Student: The surface this nanobody covers on an actinomycete trehalose-6-phosphate synthase is mostly helical, with some adjoining loops.

The target is: MAVTSDSARILVASNRGPVSYALLPEGELEARRGGGGLVSGLSAIGADASTLWVCAALGDGDREAARRAGTGTLDAEDTGGQRVRMLDIPAETHAAAYNGIANSVLWFVHHMLYQTPVEPAFGPEFREEWAAYEAYNRAFAEALAAEAGEGAAVLVQDYHLALVPGMLRALRPDLRISHFTHTPWAPPDYFRLLPDDIAAQLLSGLLGADRLGFLTRRWAGAFADCAQAVRGAERAGAAERAR

The starting binder is: EVQLVESGGGLVQPGGSLRLSCAASGRTLSYLWLAWYRQAPGKGRELVAGIFMSGLIFYADSVKGRFTISRDNAKNTLYLQMNSLRPEDTAVYYCAAMEPPGTIAGGLLAKPFDYWGQGTLVTVSS

The predicted pose of the binder on its target:
């Protein structure tokens, strides 16, 4: 048995990876490469065996590609430049996390387009979807924790994975964790539309990172203002639980 | 309340093997993040291996290939098989468990593991 570590020194985590696959009628897989400046830039650093991209399997083609690899990790030759780990997250969990939370709540809140209905928007159904968002983030955190070499750099992407930095820090304090938010960040007045515990989880999750990146200084400032406002709520919640 | 009890430590010569056990009570281990830590004399506590809810496993570089973490859900027990032991493996070994972080139940930000055993001493001497 080789003693060689498959541990990565640089990891990228995102909902969508640098490649996707379509399953063709005859059973062949057709690779389709992602575009965009961030994907292209990060792909340049993924040329060696010490780099790993962790993403979700988004369709049957992705799941089949991962299955044929036998390990769930696709070699750089197969992807055209990157080692890629596609996570096989149950479809129901991914749908609730991605559609129900990320795109239907967080995206709208951050773009200041979320409208609270007359009835409670954050009832039992929301709480079930939130648990799926937690499970989705946990799947990434566990994969990153397992794959990352000691002291590795981990670049976590966007609002789909806001809980990952905090989760990952809990197990791997040695990691250099960065998170980049590719959307605006809601100012405190608007961010407060979220339940207090949800808002605290999101902020605490991101604060597990060593570095936080935002598109503009304005959005970084909005985040900082939100973090200041939430610390009081966290102390109140802890005191209530202690009773 | 989760209680963790380690066993299996002792004195062994370099190159030898030991298996540590951590018997858990009060809760099933399958829903927790589990780890072995060690603390050598004069040093801080360090993570040796972790096993997660998904079954994915982490090993520190210093033990990779020599140590194997596993759990037996039926016996509610966590194990650490240590082979090819070296003098630098001498330490008190701790079993640890936590609620998965990032939730209200598991805590909001990185925090110490929730539950710890008393530790079991492993001495590797020539």
């Amino acid at each position: 048995m080789a003693v060689t570590s498959d541990s990565a020194r640089i990891l990228v985590a995102s909902n969508r990876g640098p490649v996707s696959y379509a399953l063709l009628p005859e059973g062949e897989l057709e690779a389709r490469r992602g575009g965009g400046g961030l994907v292209s830039g990060l792909s340049a650093i993924g040329a060696d065996a010490s780099t790993l991209w962790v993403c979700a399997a988004l369709g049957d083609g992705d799941r089949e590609a991962a299955r044929r690899a036998g390990t769930g990790t696709l070699d750089a030759e197969d992807t055209g430049g990157q080692r890629v780990r596609m996570l096989d997250i149950p479809a129901e969990t991914h749908a609730a996390a991605y559609n129900g939370i990320a795109n239907s709540v967080l995206w709208f809140v951050h773009h200041m387009l979320y409208q609270t209905p007359v009835e409670p928007a954050f009832g039992p159904e929301f709480r079930e979807e939130w648990a799926a968002y937690e499970a989705y983030n946990r799947a990434f955190a566990e994969a990153l924790a397992a794959e990352a070499g000691e002291g590795a750099a981990v670049l976590v992407q966007d609002y789909h994975l806001a809980l990952v930095p905090g989760m990952l820090r809990a197990l791997r304090p040695d990691l250099r964790i960065s998170h980049f938010t590719h959307t605006p960040w809601a100012p405190p007045d608007y961010f407060r539309l979220l339940p207090d515990d949800i808002a605290a989880q999101l902020l605490s999750g991101l604060l597990g990172a060593d570095r936080l990146g935002f598109l503009t200084r304005r959005w970084a400032g909005a985040f900082a203002d939100c973090a200041q406002a939430v610390r009081g709520a966290e102390r109140a919640g802890a005191a209530e639980r202690a009773r | 309340e989760v209680q963790l009890v380690e066993s299996g430590g002792g004195l062994v010569q370099p190159g030898g093997s030991l298996r540590l056990s951590c018997a858990a009570s009060g809760r099933t281990l399958s829903y927790l993040w589990l780890a072995w830590y060690r603390q050598a004399p004069g040093k801080g506590r360090e993570l040796v291996a972790g096993i997660f809810m998904s079954g994915l496993i982490f090993y520190a570089d210093s033990v990779k290939g020599r140590f194997t973490i596993s759990r037996d859900n039926a016996k509610n027990t966590l194990y650490l098989q240590m082979n090819s032991l070296r003098p630098e493996d001498t330490a008190v070994y701790y079993c640890a468990a936590m609620e998965p972080p990032g939730t209200i139940a598991g805590g909001l930000l990185a925090k110490p593991f929730d539950y710890w055993g008393q530790g079991t001493l492993v001495t590797v001497s020539s």

How do they meet?

Tutor: Numbered sequentially along each chain, with no antibody scheme, binder CDR1 and CDR2 gather around target Glu142, while CDR3 reaches Met167 and Gln201. All structures and binding effects here are computed, not measured.

Student: The first mutant combines Phe52Tyr and Gly102Asp. Binder Phe52, in CDR2, lies against target Glu142, Ala145, Ala146 and Leu171, while the backbone of CDR3's Gly102 hydrogen-bonds to target Gln201. What happens?

Tutor: The pair is predicted to be severely damaging, leaving no reliable pose. A hydroxyl may not suit that largely nonpolar patch, or aspartate may strain the loop.

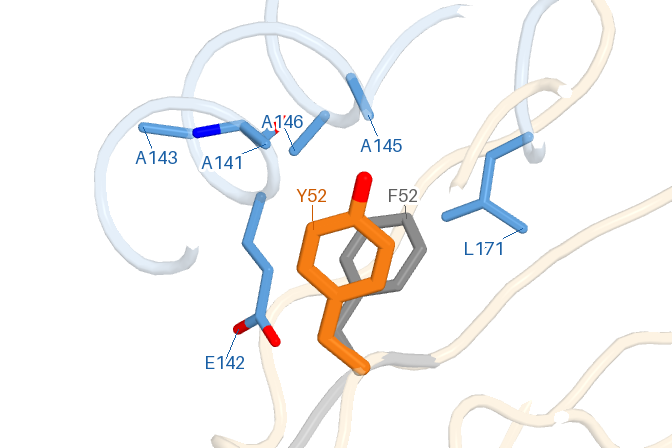
Phe52Tyr is overlaid on the earlier pose, old side chain gray and new orange, with target residues including Glu142 and Leu171 in blue. Throughout, dashed lines are the polar contacts of just the one model drawn; the description keeps to bonds found in a majority of the models.

Student: What about Trp33Met with Met98Tyr? CDR1's Trp33 touches target Arg138, Met167 and Leu171 and hydrogen-bonds to Glu142; CDR3's Met98 grazes target Ala170.

Tutor: This mutant underperforms badly in silico and cannot be placed with confidence. Methionine lacks tryptophan's broad ring and NH donor, though tyrosine's bulk could also be responsible.

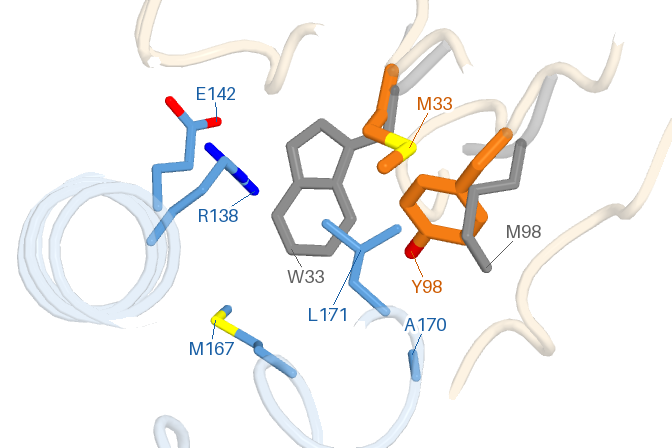
Trp33Met and Met98Tyr are overlaid on the earlier pose near target Arg138, Glu142 and Ala170.

Student: And Phe58Ile alone? That CDR2 ring rests against target Arg172.

Tutor: It is expected to reduce affinity sharply. No dependable pose emerges, suggesting that a short, branched side chain cannot replace a flat aromatic face against arginine.

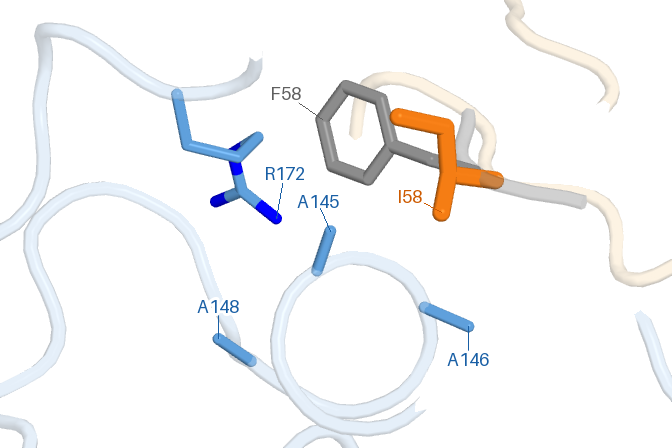
Phe58Ile appears near target Ala146 and Arg172.

Student: Suppose Phe52Tyr, on the target's Leu171 patch, comes with Ser54Lys? CDR2's Ser54 hydrogen-bonds to target Glu142 through both backbone and side chain.

Tutor: The predicted damage is large, and the binding position becomes uncertain. Despite its complementary charge, lysine may be too long to replace serine, but tyrosine remains a suspect.

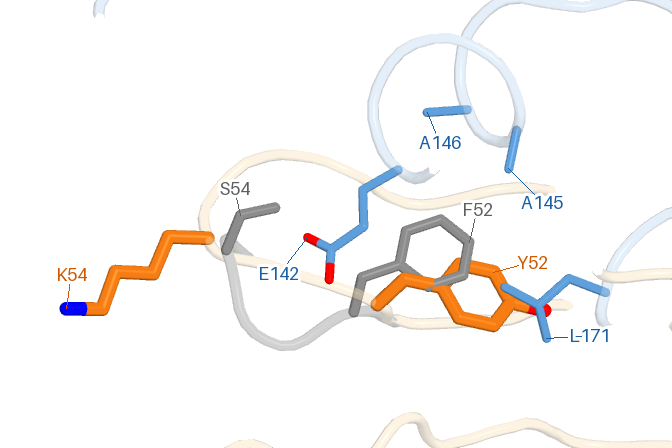
Phe52Tyr and Ser54Lys are overlaid on the earlier pose beside target Glu142 and Leu171.

Student: How do Tyr31Asp and Met53Leu fare? CDR1's Tyr31 has no lasting contact, and CDR2's Met53 makes a backbone hydrogen bond to target Glu142.

Tutor: This mutant outperforms the start in silico and becomes the current lead. Leu53 keeps that bond and also leans on target Arg138. The added packing may help, though Asp31 could contribute without any steady contact.

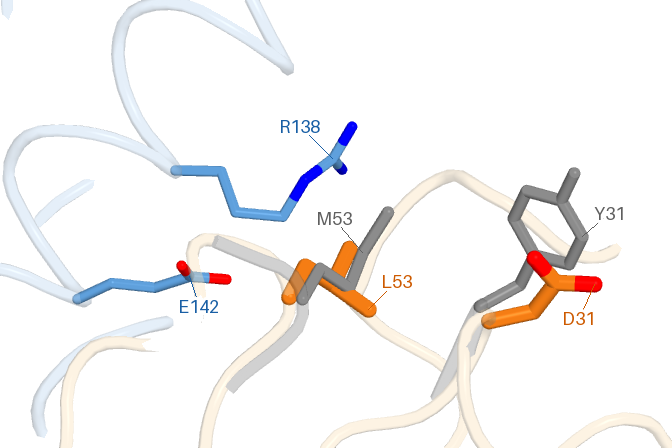
Met53Leu and Tyr31Asp are shown with target Arg138 and Glu142.

Student: From there, what of Phe52Trp with Gly102Leu? Binder Phe52 still covers its patch, while Gly102 now only brushes target Glu134 and Gln201.

Tutor: Expected affinity falls steeply, with no trustworthy pose. Both changes add bulk, so crowding at either site is plausible.

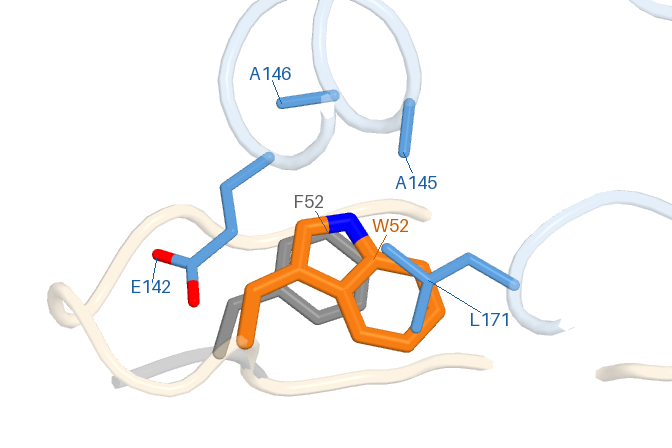
Phe52Trp is overlaid on the earlier pose among target Glu142, Ala145, Ala146 and Leu171.

Student: And Met98Val? In the current lead, that methionine sits against target Ala170.

Tutor: The change is predicted to be advantageous and is kept. Valine has no stable target contact, while binder Leu56 gains one with target Ala146. Perhaps a smaller residue lets the binder settle better.

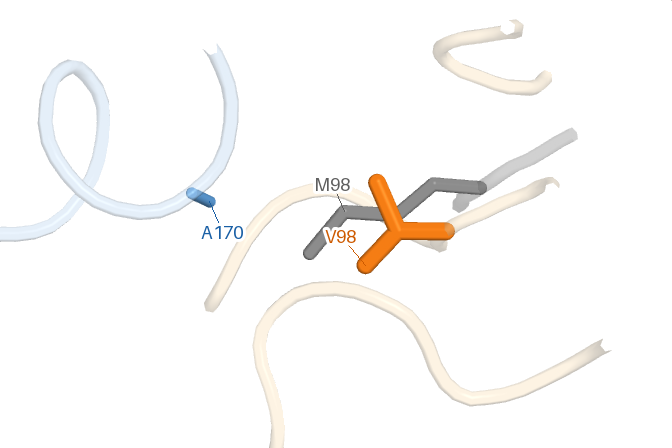
Met98Val is shown with target Ala170.

Student: What if Phe52Leu, on that same nonpolar patch, accompanies Thr103Gly, at a CDR3 position without steady contact?

Tutor: That underperforms the current lead in silico. Leu52 retains target Glu142 and Leu171 but loses Ala145 and Ala146, although binder Phe58 picks up Ala145 and binder Ala110 meets target Gly166. Leucine may underfill the patch, or glycine may loosen the loop.

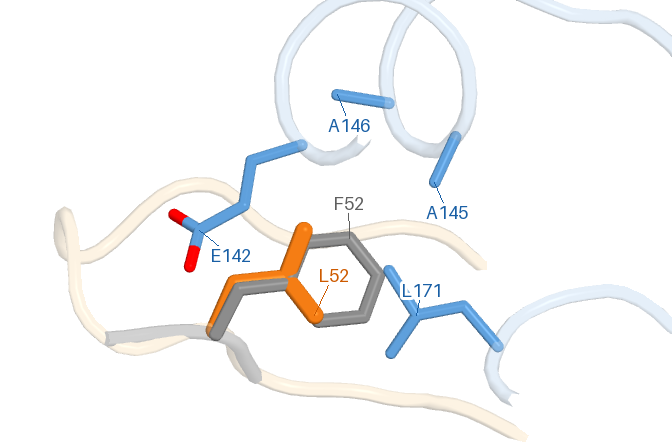
Phe52Leu appears with target Glu142, Ala145, Ala146 and Leu171.

Student: How about Phe58Trp with Ile104Val? Binder Phe58 contacts target Arg172, and CDR3's Ile104 has no regular partner.

Tutor: Together they are expected to enhance affinity, and both carry forward. Trp58 touches target Ala146, Glu150 and Arg172 and hydrogen-bonds to the backbone of Ala148. Val104 remains unengaged, so the larger ring and its NH are the likelier explanation, though neither change is isolated.

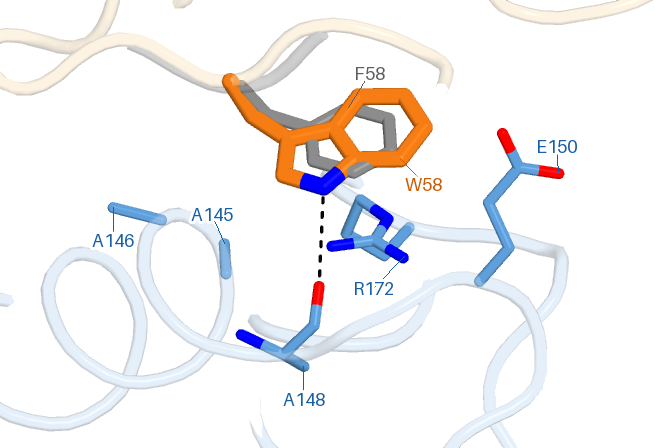
Phe58Trp is shown among target Ala146, Ala148, Glu150 and Arg172.

Student: And Leu53Lys with Gly106Lys? Binder Leu53 meets target Arg138 and Glu142, while CDR3's Gly106 skims target Arg241.

Tutor: These are predicted to be highly damaging, and no convincing complex forms. Each puts a positive charge near an arginine, so repulsion is a reasonable guess.

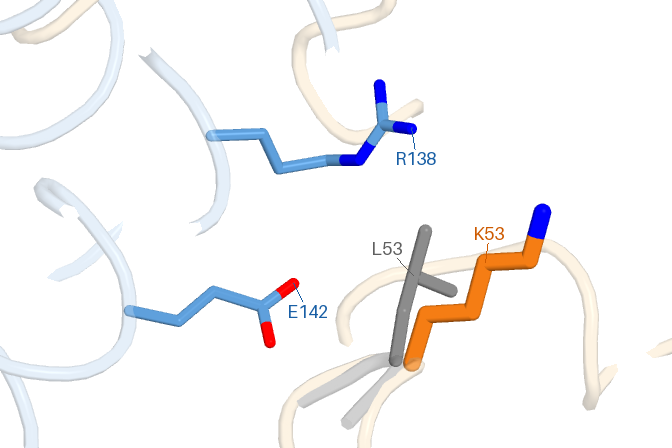
Leu53Lys is overlaid on the earlier pose near target Arg138 and Glu142.

Student: What do Ile57Leu and Thr103Ser do? CDR2's Ile57 just reaches target Ala146, and binder Thr103 has no persistent contact.

Tutor: They are expected to reduce affinity. Contacts at both positions stay the same and do not explain the result.

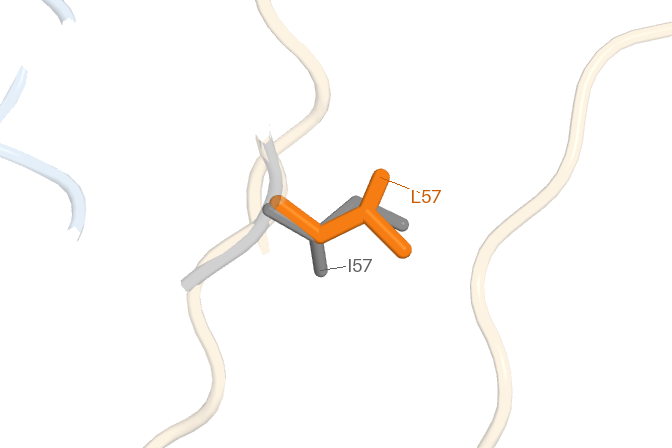
Ile57Leu is shown with no target residue near enough to draw.

Student: Consider Trp33Tyr with Phe52Arg. Binder Trp33 now touches target Arg138, Met167, Ala170 and Leu171 and bonds to Glu142; Phe52 covers the neighbouring patch.

Tutor: In silico, this underperforms by a wide margin, without a credible pose. Tyrosine may miss tryptophan's hydrogen bond, or burying arginine against nonpolar residues may be costly.

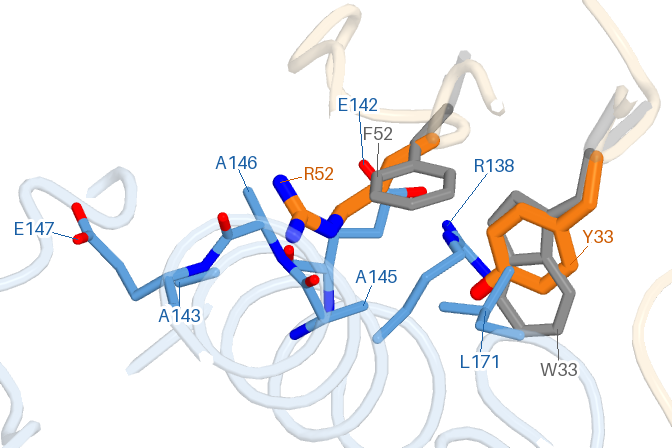
Trp33Tyr and Phe52Arg are overlaid on the earlier pose around target Arg138, Glu142 and Leu171.

Student: What about Leu56Tyr with Leu108Val? CDR2's Leu56 contacts target Glu142, Ala143 and Ala146. CDR3's Leu108 nestles against target Ala200, Val230 and Glu234, with a backbone hydrogen bond to that glutamate.

Tutor: A large loss of affinity is predicted. Tyr56 keeps its neighbours and adds a hydrogen bond to target Arg85, and binder Pro101 gains a backbone bond to target Arg138. But Val108 leaves its site, only grazing target Asp197, Gln201 and Ser204, while binder Phe52 and Pro112 lose target Ala146 and Ala170, respectively. Losing the CDR3 anchor may outweigh the gains.

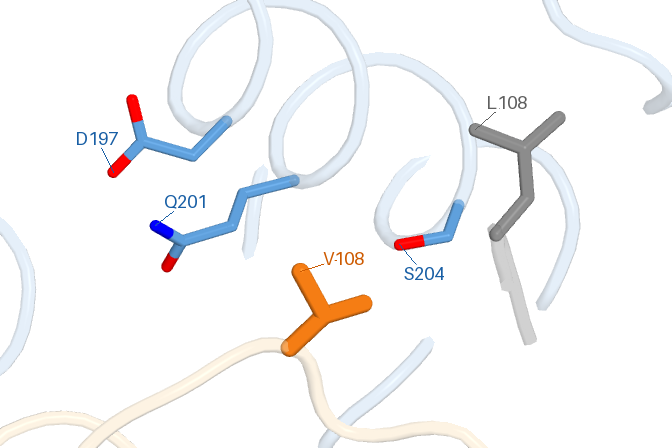
Leu108Val appears near target Asp197, Gln201 and Ser204, with the old binder overlaid on the new pose.

Student: And Ile57Arg with Pro101Arg? Binder Ile57 lightly touches target Ala146, and CDR3's Pro101 rests on target Met167.

Tutor: The pair is predicted to be tolerated, with no clear gain, so the current lead stays. Arg57 still brushes Ala146, while Arg101 forms a salt bridge with target Glu134 and a hydrogen bond to Gln201. Binder Pro100 and Leu108 gain contacts, and Pro112 loses target Ala170. The new polar bonds may merely repay the loss of proline's packing and rigidity.

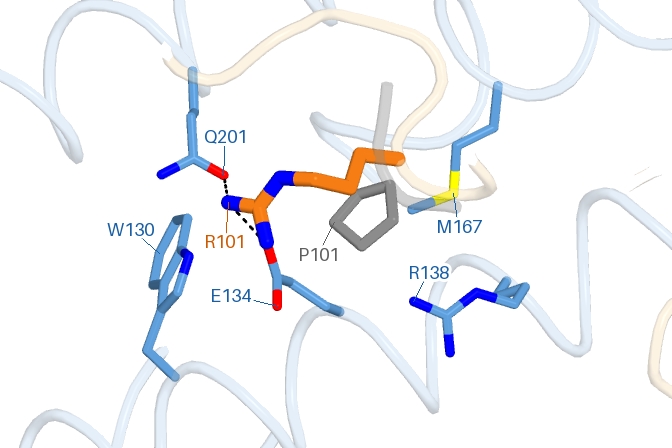
Pro101Arg is shown with target Glu134, Met167 and Gln201.

Student: What does Thr103Ser do alone, given that threonine has no steady partner?

Tutor: It is predicted to be neutral and is not kept. Serine is equally unengaged, and binder Pro112 loses target Ala170 at no evident cost. This points to Ile57Leu as the likelier liability in the earlier pairing.

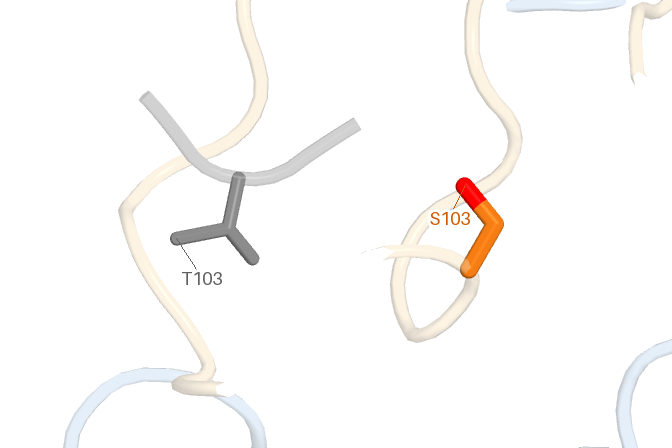
Thr103Ser is shown with the old binder overlaid on the new pose and no target residue close enough to draw.

Student: Which design ranks highest overall?

Tutor: The one carrying Tyr31Asp, Met53Leu, Met98Val, Phe58Trp and Ile104Val, which far outperforms the start in silico.

Its sequence is: EVQLVESGGGLVQPGGSLRLSCAASGRTLSDLWLAWYRQAPGKGRELVAGIFLSGLIWYADSVKGRFTISRDNAKNTLYLQMNSLRPEDTAVYYCAAVEPPGTVAGGLLAKPFDYWGQGTLVTVSS

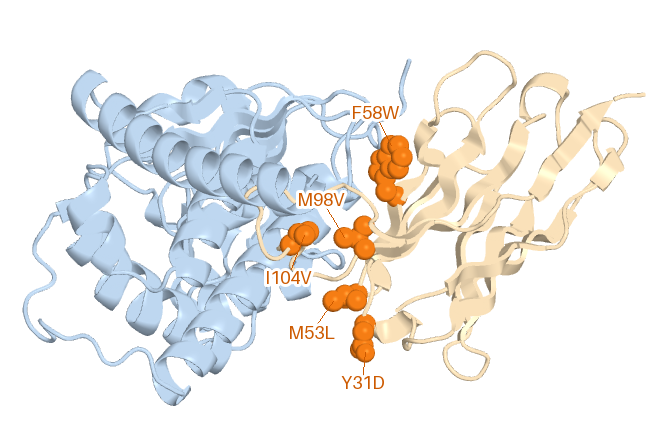
The final complex has the target in pale blue, the binder in pale orange and the changed side chains as orange spheres.

Student: So what does this target want from a binder?

Tutor: The predictions favor hydrophobic packing combined with hydrogen bonds to target Glu142, supplied by binder Trp33, a small polar Ser54 and the backbone at 53 and 54. On the binder, they favor phenylalanine at 52, leucines at 53 and 56, a large aromatic at 58 facing target Arg172, compact valine at 98, and leucine at 108 reaching target Val230. Position 103 accepts serine or threonine.

The clearest thing to avoid is trading the ring at 58 for isoleucine. The predictions also disfavor replacing Trp33 or Phe52, enlarging Gly102, shortening Leu108, leucine at 57, and lysine at 53, 54 or 106, though these warnings all rest on paired changes.